The target was a stress-response A/B barrel domain-containing protein from Trypanosoma: MSAKMCHVVMFALDATKFAANLPGSELQRHLKLLRETVPGLLEINMGPTGTDLFPGYVDCSGGFTHCLVSKHTDVKALQEYVAHPNHVTFAELLKASYSKPPIRVDFELKE

The starting binder was a nanobody of 122 residues: EVQLVESGGGLVQPGGSLRLSCAASGFDFSGYYMSWVRQAPGKGLEWIGEIWPLGRTDYNPSLKSLVTISRDNSKNTLYLQMNSLRAEDTATYYCTADPGGGPYFGLEFDYWGQGTTVTVSS

Computed backbone of the complex, before any changes:
């Protein structure tokens, strides 16, 4: 039995392209659709990197503007997520908005 | 098992045209970003371009007028059409696959074929 997987992506999204490709509530609509349709997707969240979360907060985002974190039941579920039609559509809108290549990390969750 | 098998290389005269094919298996081809990369003898890798799952293409600006990338998802096949070939287009041509979010203009792809050699010579 394969371990649960955590999938983390740091995006550098050009503000103008991102607003054009995912206007208004479209980001949250895509995330909701993924939660509702992708087998083995335990959770998925994406948001802007923090800049002023509390007094004295230091921005360590390295020029990346958004982070996505998802959890999957196993490696097979992660592979199926990557190829899922709803993910393909979402990923293309994000890639069309890149200002530089994203950073991606996948790791096993120990429980 | 993932396989990418290029074909269509060979000897061609200057000014000629050639279409390379890449047959893919072992993964969901329709969900992958596919690219062509070439390496001329004694040179580094040169990115030619990519085609997105839904058909958008992006090209190396220096090669854009010479090449066309296409895909046929029903046949799990990627194509590279090259026209007006010159001696400097002599290279080994590689098919690559990346599941998405991968290196933009980078050369670190998840899967690579073995390559097919094109020689442009009179």
């Amino acid at each position: 039995m394969s371990a649960k997987m955590c999938h983390v992506v740091m995006f550098a999204l050009d503000a103008t392209k991102f607003a054009a490709n995912l206007p208004g509530s479209e980001l949250q609509r895509h995330l909701k659709l993924l939660r509702e349709t992708v087998p083995g997707l335990l959770e998925i969240n994406m948001g802007p990197t923090g800049t002023d979360l509390f007094p004295g907060y230091v921005d360590c985002s390295g020029g990346f503007t958004h982070c996505l974190v998802s959890k999957h039941t196993d490696v097979k579920a992660l592979q199926e997520y990557v190829a899922h039609p709803n993910h393909v559509t979402f990923a293309e809108l994000l890639k069309a908005s890149y200002s530089k290549p994203p950073i991606r990390v996948d790791f096993e969750l120990k429980e | 098992e993932v396989q990418l098998v290029e074909s269509g290389g060979g000897l061609v005269q200057p000014g000629g045209s050639l279409r390379l094919s890449c047959a893919a298996s072992g993964f969901d081809f329709s969900g992958y970003y596919m690219s062509w990369v070439r390496q001329a003898p004694g040179k580094g890798l040169e990115w030619i371009g990519e085609i997105w799952p839904l058909g958008r293409t992006d090209y190396n600006p220096s090669l854009k007028s010479l090449v066309t990338i296409s895909r046929d998802n029903s046949k799990n096949t990627l194509y590279l059409q090259m026209n007006s070939l010159r001696a400097e287009d002599t290279a080994t041509y590689y098919c690559t696959a990346d599941p998405g979010g991968g290196p933009y203009f980078g050369l670190e792809f998840d899967y690579w074929g073995q390559g097919t050699t094109v020689t442009v010579s009179s």

The site ran along a helical stretch of the target, from Gln79 to Ala96, into the loop from Tyr98 to Pro102, with strand residues Val9 and Arg104 nearby. At the start, the binder's CDR2 lay against target Val88, Glu92, Lys95 and Ala96, and its Glu50 formed a salt bridge with that lysine. Numbering is sequential along each chain and follows no antibody scheme. All structures and binding outcomes here were computed by a predictive model, not measured.

Each trial was compared with its parent, the best design up to that point. Trial 1 put histidine in place of Leu54, a CDR2 residue that packed against target Val88 and Glu92 and made a backbone hydrogen bond to the latter. When this swap was modeled, the complex was greatly destabilized. No reliable pose emerged, but the polar ring was probably a poor substitute for leucine beside a valine.

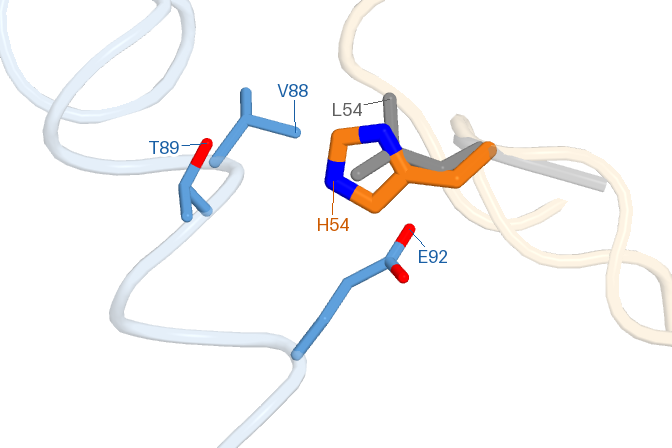
Histidine (orange) in place of Leu54 (gray), laid onto the parent's pose, with target Val88, Thr89 and Glu92 in blue. These views use one predicted model apiece and draw its polar contacts as dashes; the text counts only contacts that most of the models share.

Trial 2 combined glutamine in place of Trp52 with tryptophan in place of Pro53. The old tryptophan covered target Glu92, Lys95 and Ala96, and the proline met Val88 and Glu92. For this variant, predicted affinity fell far below the parent's. The binder could not be placed with confidence, and either lost aromatic packing or added bulk next door could have been responsible.

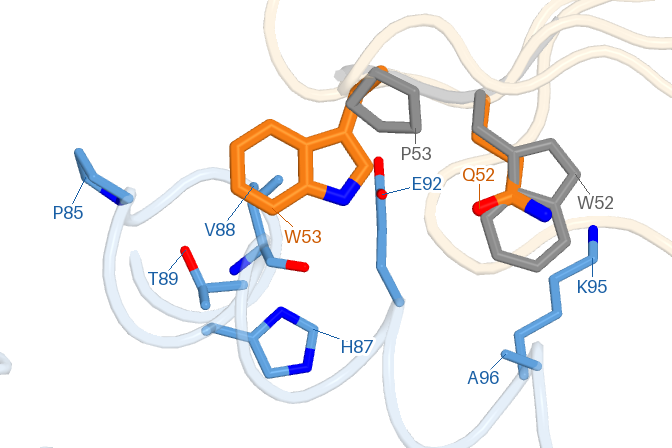
Glutamine at 52 and tryptophan at 53, overlaid on the parent's pose near target Val88, Glu92, Lys95 and Ala96.

Trial 3 paired asparagine in place of Pro53 with tryptophan in place of Gly101. The proline rested on the target helix, while the CDR3 glycine only grazed target Tyr98 and Pro102. Our model estimated that the pair sharply diminished binding, and it gave no dependable pose. Proline and glycine both influence backbone shape, so either loop may have been distorted.

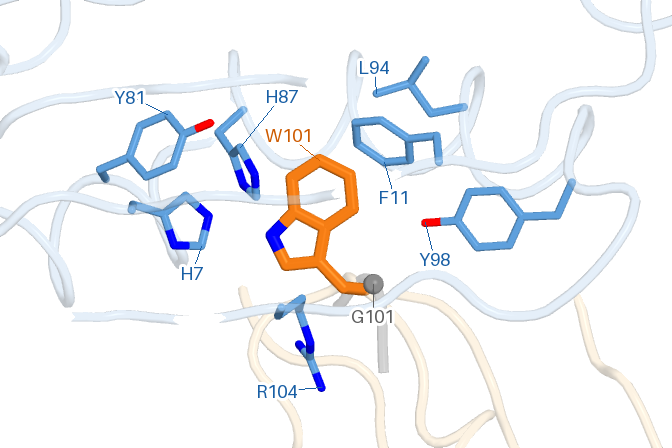
Tryptophan in place of Gly101, with target residues including Tyr81, Leu94, Tyr98 and Arg104.

Trial 4 put isoleucine in place of Pro99, which sat in CDR3 against target Val82. Were the binder to take on this swap, the predicted result would be essentially no change in binding. Isoleucine met the same valine, while binder Tyr104 lost its packing against target Lys95. One nonpolar side chain apparently served about as well as the other, and the parent was kept.

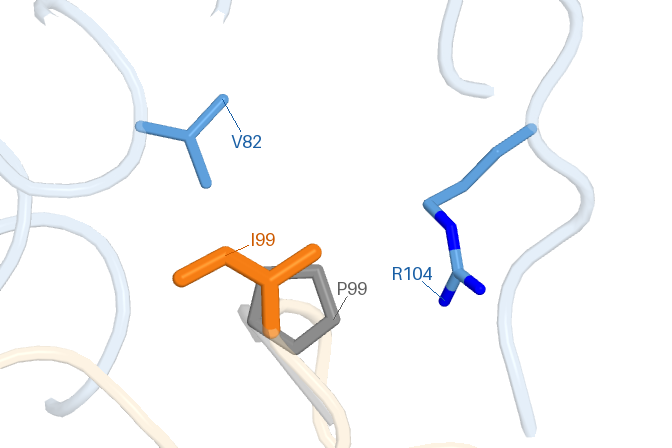
Isoleucine in place of Pro99, beside target Val82 and Arg104.

Trial 5 put glutamate in place of Trp52, whose ring spanned target Glu92, Lys95 and Ala96. The swap rendered the binder far less potent in predicted binding, with no trustworthy pose. The likely cost was twofold: a broad packing surface disappeared, and a negative charge arrived near the target's own Glu92.

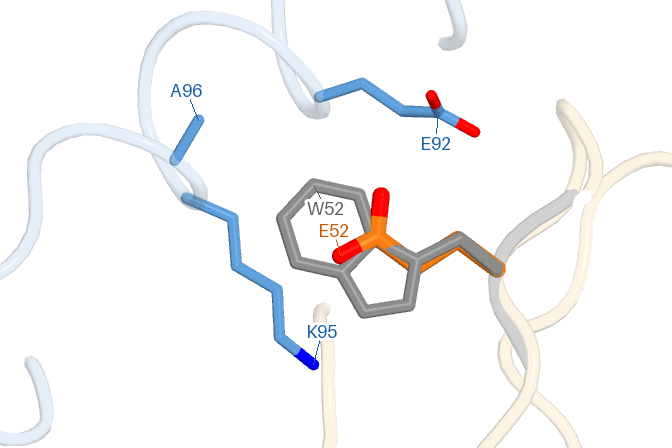
Glutamate in place of Trp52, set on the parent's pose with target Glu92, Lys95 and Ala96.

Trial 6 tried glutamine in place of Leu54, the neighbor of target Val88 and Glu92. When glutamine was modeled there, the complex was strongly destabilized and its arrangement became uncertain. Glutamine and histidine can both offer the same backbone hydrogen bond as leucine, so the two losses pointed to its nonpolar side chain as the important feature.

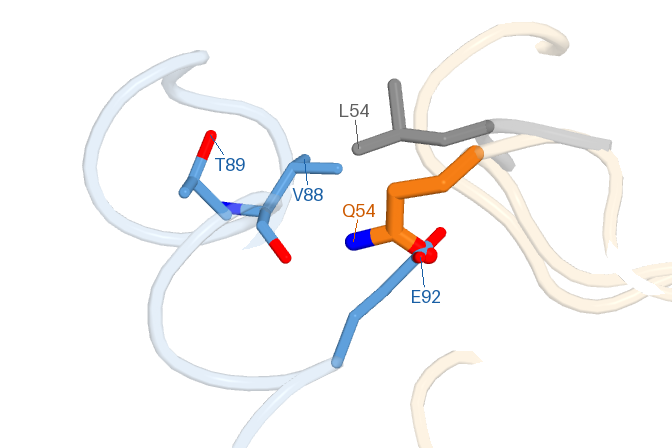
Glutamine in place of Leu54, laid onto the parent's pose by target Val88, Thr89 and Glu92.

Trial 7 put arginine in place of Pro53, which also leaned on target Val88 and Glu92. For the arginine variant, predicted affinity fell relative to the parent, and no pose was convincing. A positive charge might seem suited to a nearby glutamate, but proline's compact, rigid ring was probably worth more.

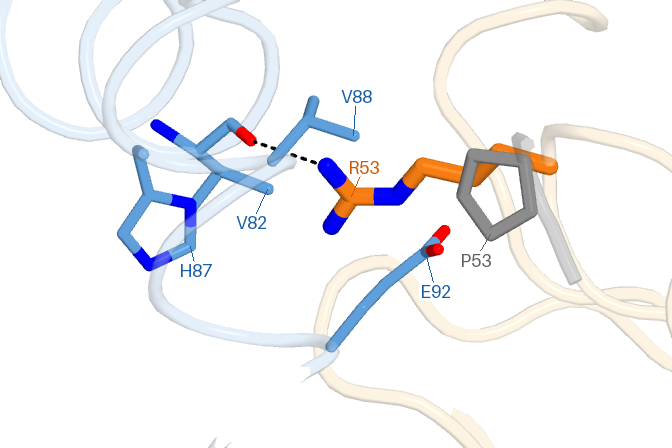
Arginine in place of Pro53, with target Val82, His87, Val88 and Glu92.

Trial 8 moved to CDR1, with glutamate in place of Tyr33, which lay against target Lys95. Our model estimated that this diminished binding, and it left the binder's position unresolved. Lysine has a long hydrocarbon stem as well as a charged tip, and a ring against that stem may have mattered more than an opposite charge.

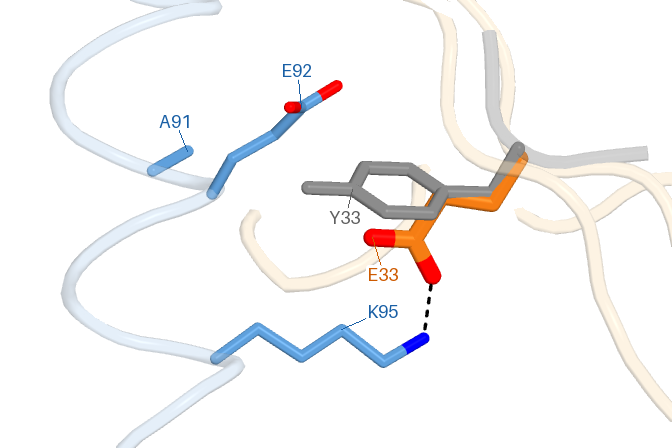
Glutamate in place of Tyr33, near target Ala91, Glu92 and Lys95.

Trial 9 combined tyrosine in place of Leu54 with phenylalanine in place of Tyr104. The leucine touched target Val88 and Glu92, and the old tyrosine touched Lys95. Were the binder to take on both, the expected result would be a large loss of binding. No reliable contacts could be read. Earlier trials cast suspicion on position 54, although this one did not separate the swaps.

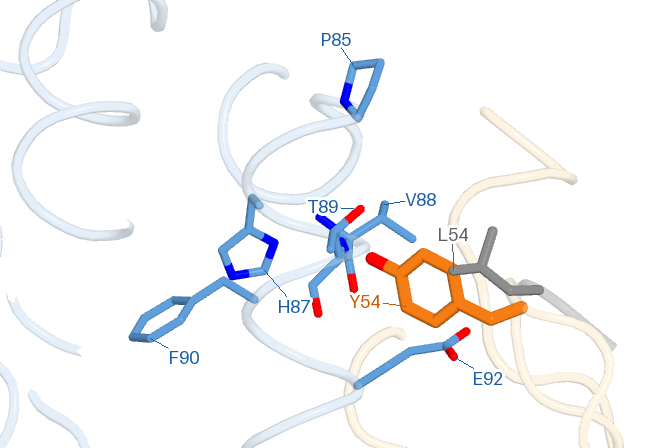
Tyrosine in place of Leu54, overlaid on the parent's pose near target Val88, Thr89 and Glu92.

Trial 10 put phenylalanine in place of Tyr33, removing the hydroxyl from the ring beside target Lys95. The swap rendered the binder more potent in predicted binding, and this variant became the parent. Phe33 packed against target Ala91 and Glu92 as well as Lys95, and binder Tyr32 gained contact with target Val82. Without the hydroxyl, the ring probably settled more closely onto the helix.

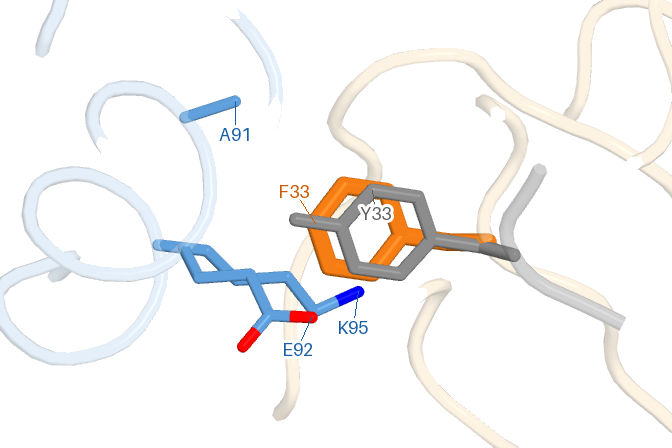
Phenylalanine in place of Tyr33, with target Ala91, Glu92 and Lys95.

Trial 11 put glutamine in place of the new Phe33, which covered target Ala91, Glu92 and Lys95. When this swap was modeled, the complex was severely destabilized and had no well-defined pose. Together with the glutamate result, this suggested that the position needed a ring's packing surface, which flexible polar side chains could not supply.

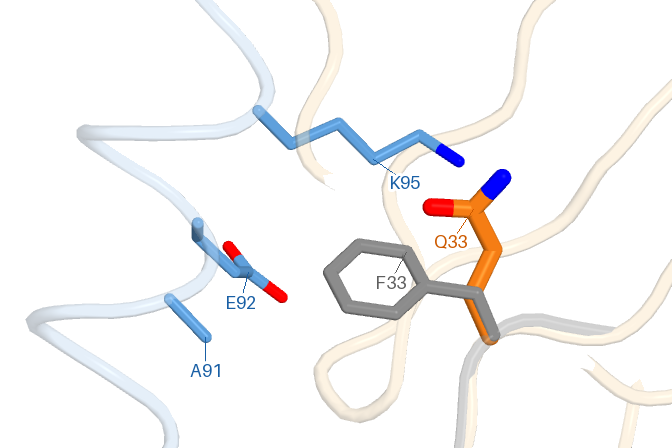
Glutamine in place of Phe33, set on the parent's pose beside target Ala91, Glu92 and Lys95.

Trial 12 tried glutamate in place of Pro99, which in this parent only brushed target Val82. For this variant, predicted affinity stayed about level, and the swap was not kept. Glutamate packed against the valine and the binder's pose shifted, an adjustment that may have helped accommodate the charge.

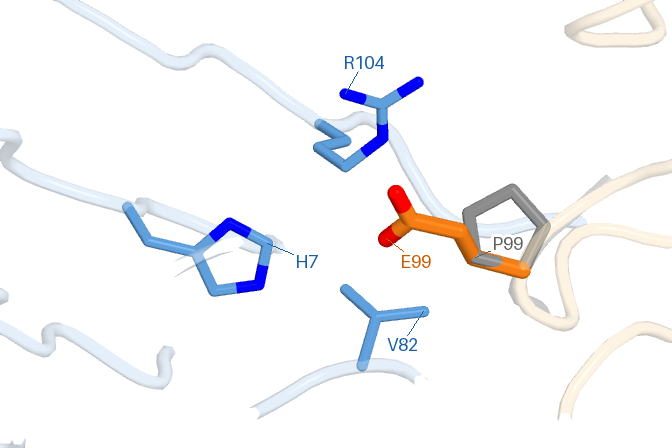
Glutamate in place of Pro99, with target His7, Val82 and Arg104.

Trial 13 paired threonine in place of Asp28 with glycine in place of Tyr104. The CDR1 aspartate rested on target Ala83, while the tyrosine by now only skimmed target Tyr98, Ser99 and Lys100. Our model estimated that the pair boosted binding, and both swaps were carried forward. Thr28 still met target Ala83, and Gly104 lightly touched target Lys95. These contacts did not explain the gain, and neither swap could be credited alone.

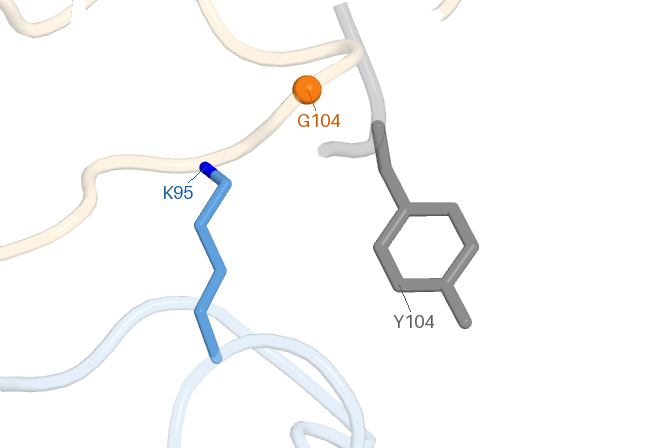
Glycine in place of Tyr104 near target Lys95, with the parent laid onto the new pose.

Trial 14 put phenylalanine in place of Pro99, which was again packed against target Val82. Were the binder to adopt it, the computed result would be no real change in binding, so the parent stayed. The ring reached target His7 and Arg104 as well as Val82, a reminder that wider contact need not improve a design.

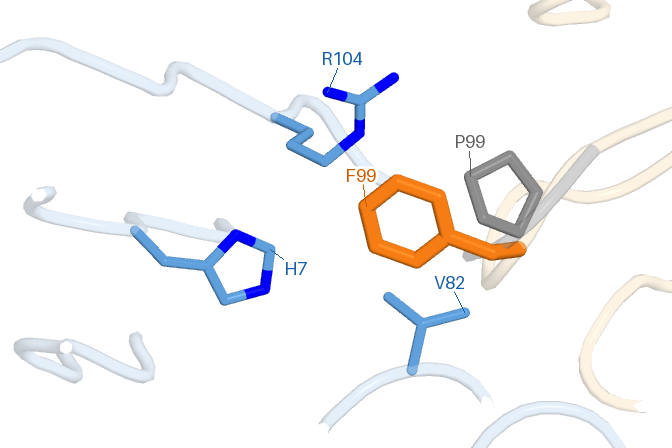
Phenylalanine in place of Pro99, beside target His7, Val82 and Arg104.

Trial 15 put glycine in place of Pro103, which lay against target Pro101. The swap rendered the binder more potent in modeled binding, giving a new parent. Gly103 made no lasting contact with the target, but binder Phe105 gained packing against target Ser99. A freer backbone may have let CDR3 present that ring better.

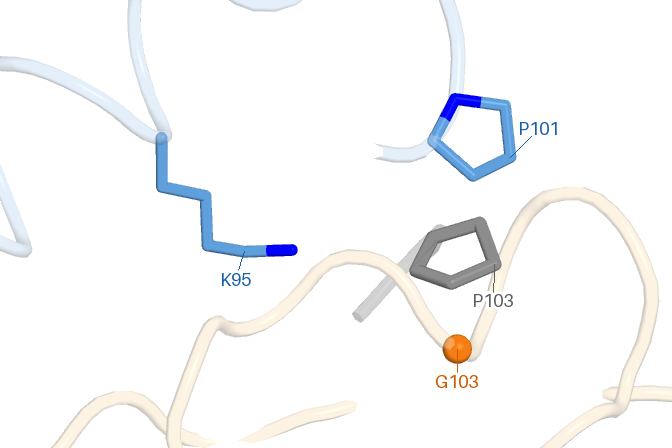
Glycine in place of Pro103, with target Lys95 and Pro101.

Trial 16 combined isoleucine in place of Pro99 with leucine in place of Gly100. The proline made only glancing contact with target Val82 and Arg104, and the glycine made a backbone hydrogen bond to target Tyr98. When the pair was modeled, the complex was stabilized, and both swaps were kept. Ile99 packed against target Val82 and Arg104, while Leu100 retained the hydrogen bond and reached target Val9, Pro102 and Arg104. Binder Thr28 gained packing against target Gln79 and a hydrogen bond to its backbone, and binder Phe33 lost contact with target Ala91. Leucine may have filled space that glycine left empty, but neither swap was tried alone on this parent.

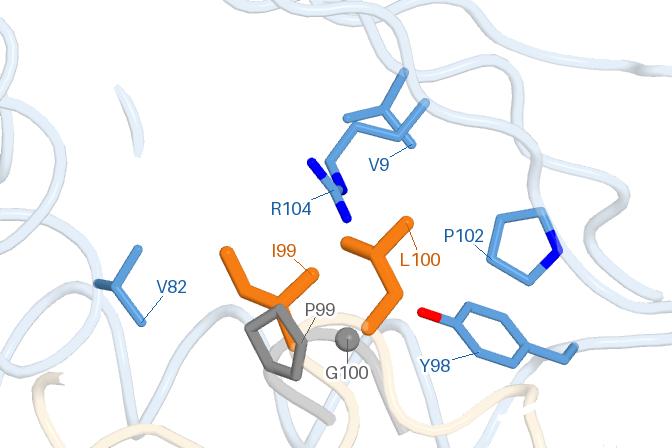
Isoleucine at 99 and leucine at 100, with target Val9, Val82, Tyr98, Pro102 and Arg104.

The best design overall came from trial 16 and carried Thr28, Phe33, Ile99, Leu100, Gly103 and Gly104. It was predicted to bind far better than the start, with a confidently modeled interface.

Its sequence was: EVQLVESGGGLVQPGGSLRLSCAASGFTFSGYFMSWVRQAPGKGLEWIGEIWPLGRTDYNPSLKSLVTISRDNSKNTLYLQMNSLRAEDTATYYCTADILGGGGFGLEFDYWGQGTTVTVSS

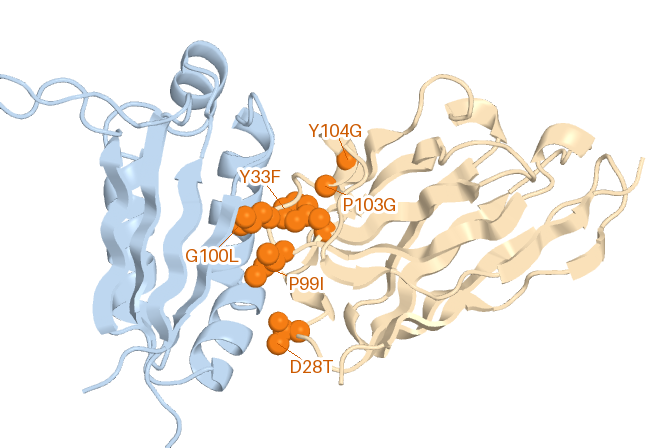
The whole final complex, with the target pale blue, the binder pale orange and side chains that differ from the start as orange spheres.

Against this target, the predictions favored a largely nonpolar binder surface on the helix, even around the charged Glu92 and Lys95. On the binder, that meant phenylalanine at 33, tryptophan at 52, compact proline at 53 and leucine at 54. Every variant that altered 52, 53 or 54 fared worse, as did those with a flexible polar residue at 33, so these were the changes to avoid. Placing an opposite charge near a target charge did not make up for lost packing. The final model did hold salt bridges from binder Glu50 to target Lys95 and from binder Asp110 to target Arg104, though no trial tested them.

CDR3 offered more freedom. Position 99 tolerated aliphatic, aromatic and acidic side chains. The favored loop had isoleucine there, leucine at 100 reaching the target's strands, backbone hydrogen bonds from Leu100 and Gly101 to target Tyr98 and Lys95, and glycines at 103 and 104 ahead of Phe105, which lay along the target loop. Threonine at 28 in CDR1 was also part of the favored design, though its benefit, like that of Ile99, Leu100 and Gly104, was seen only in a paired swap.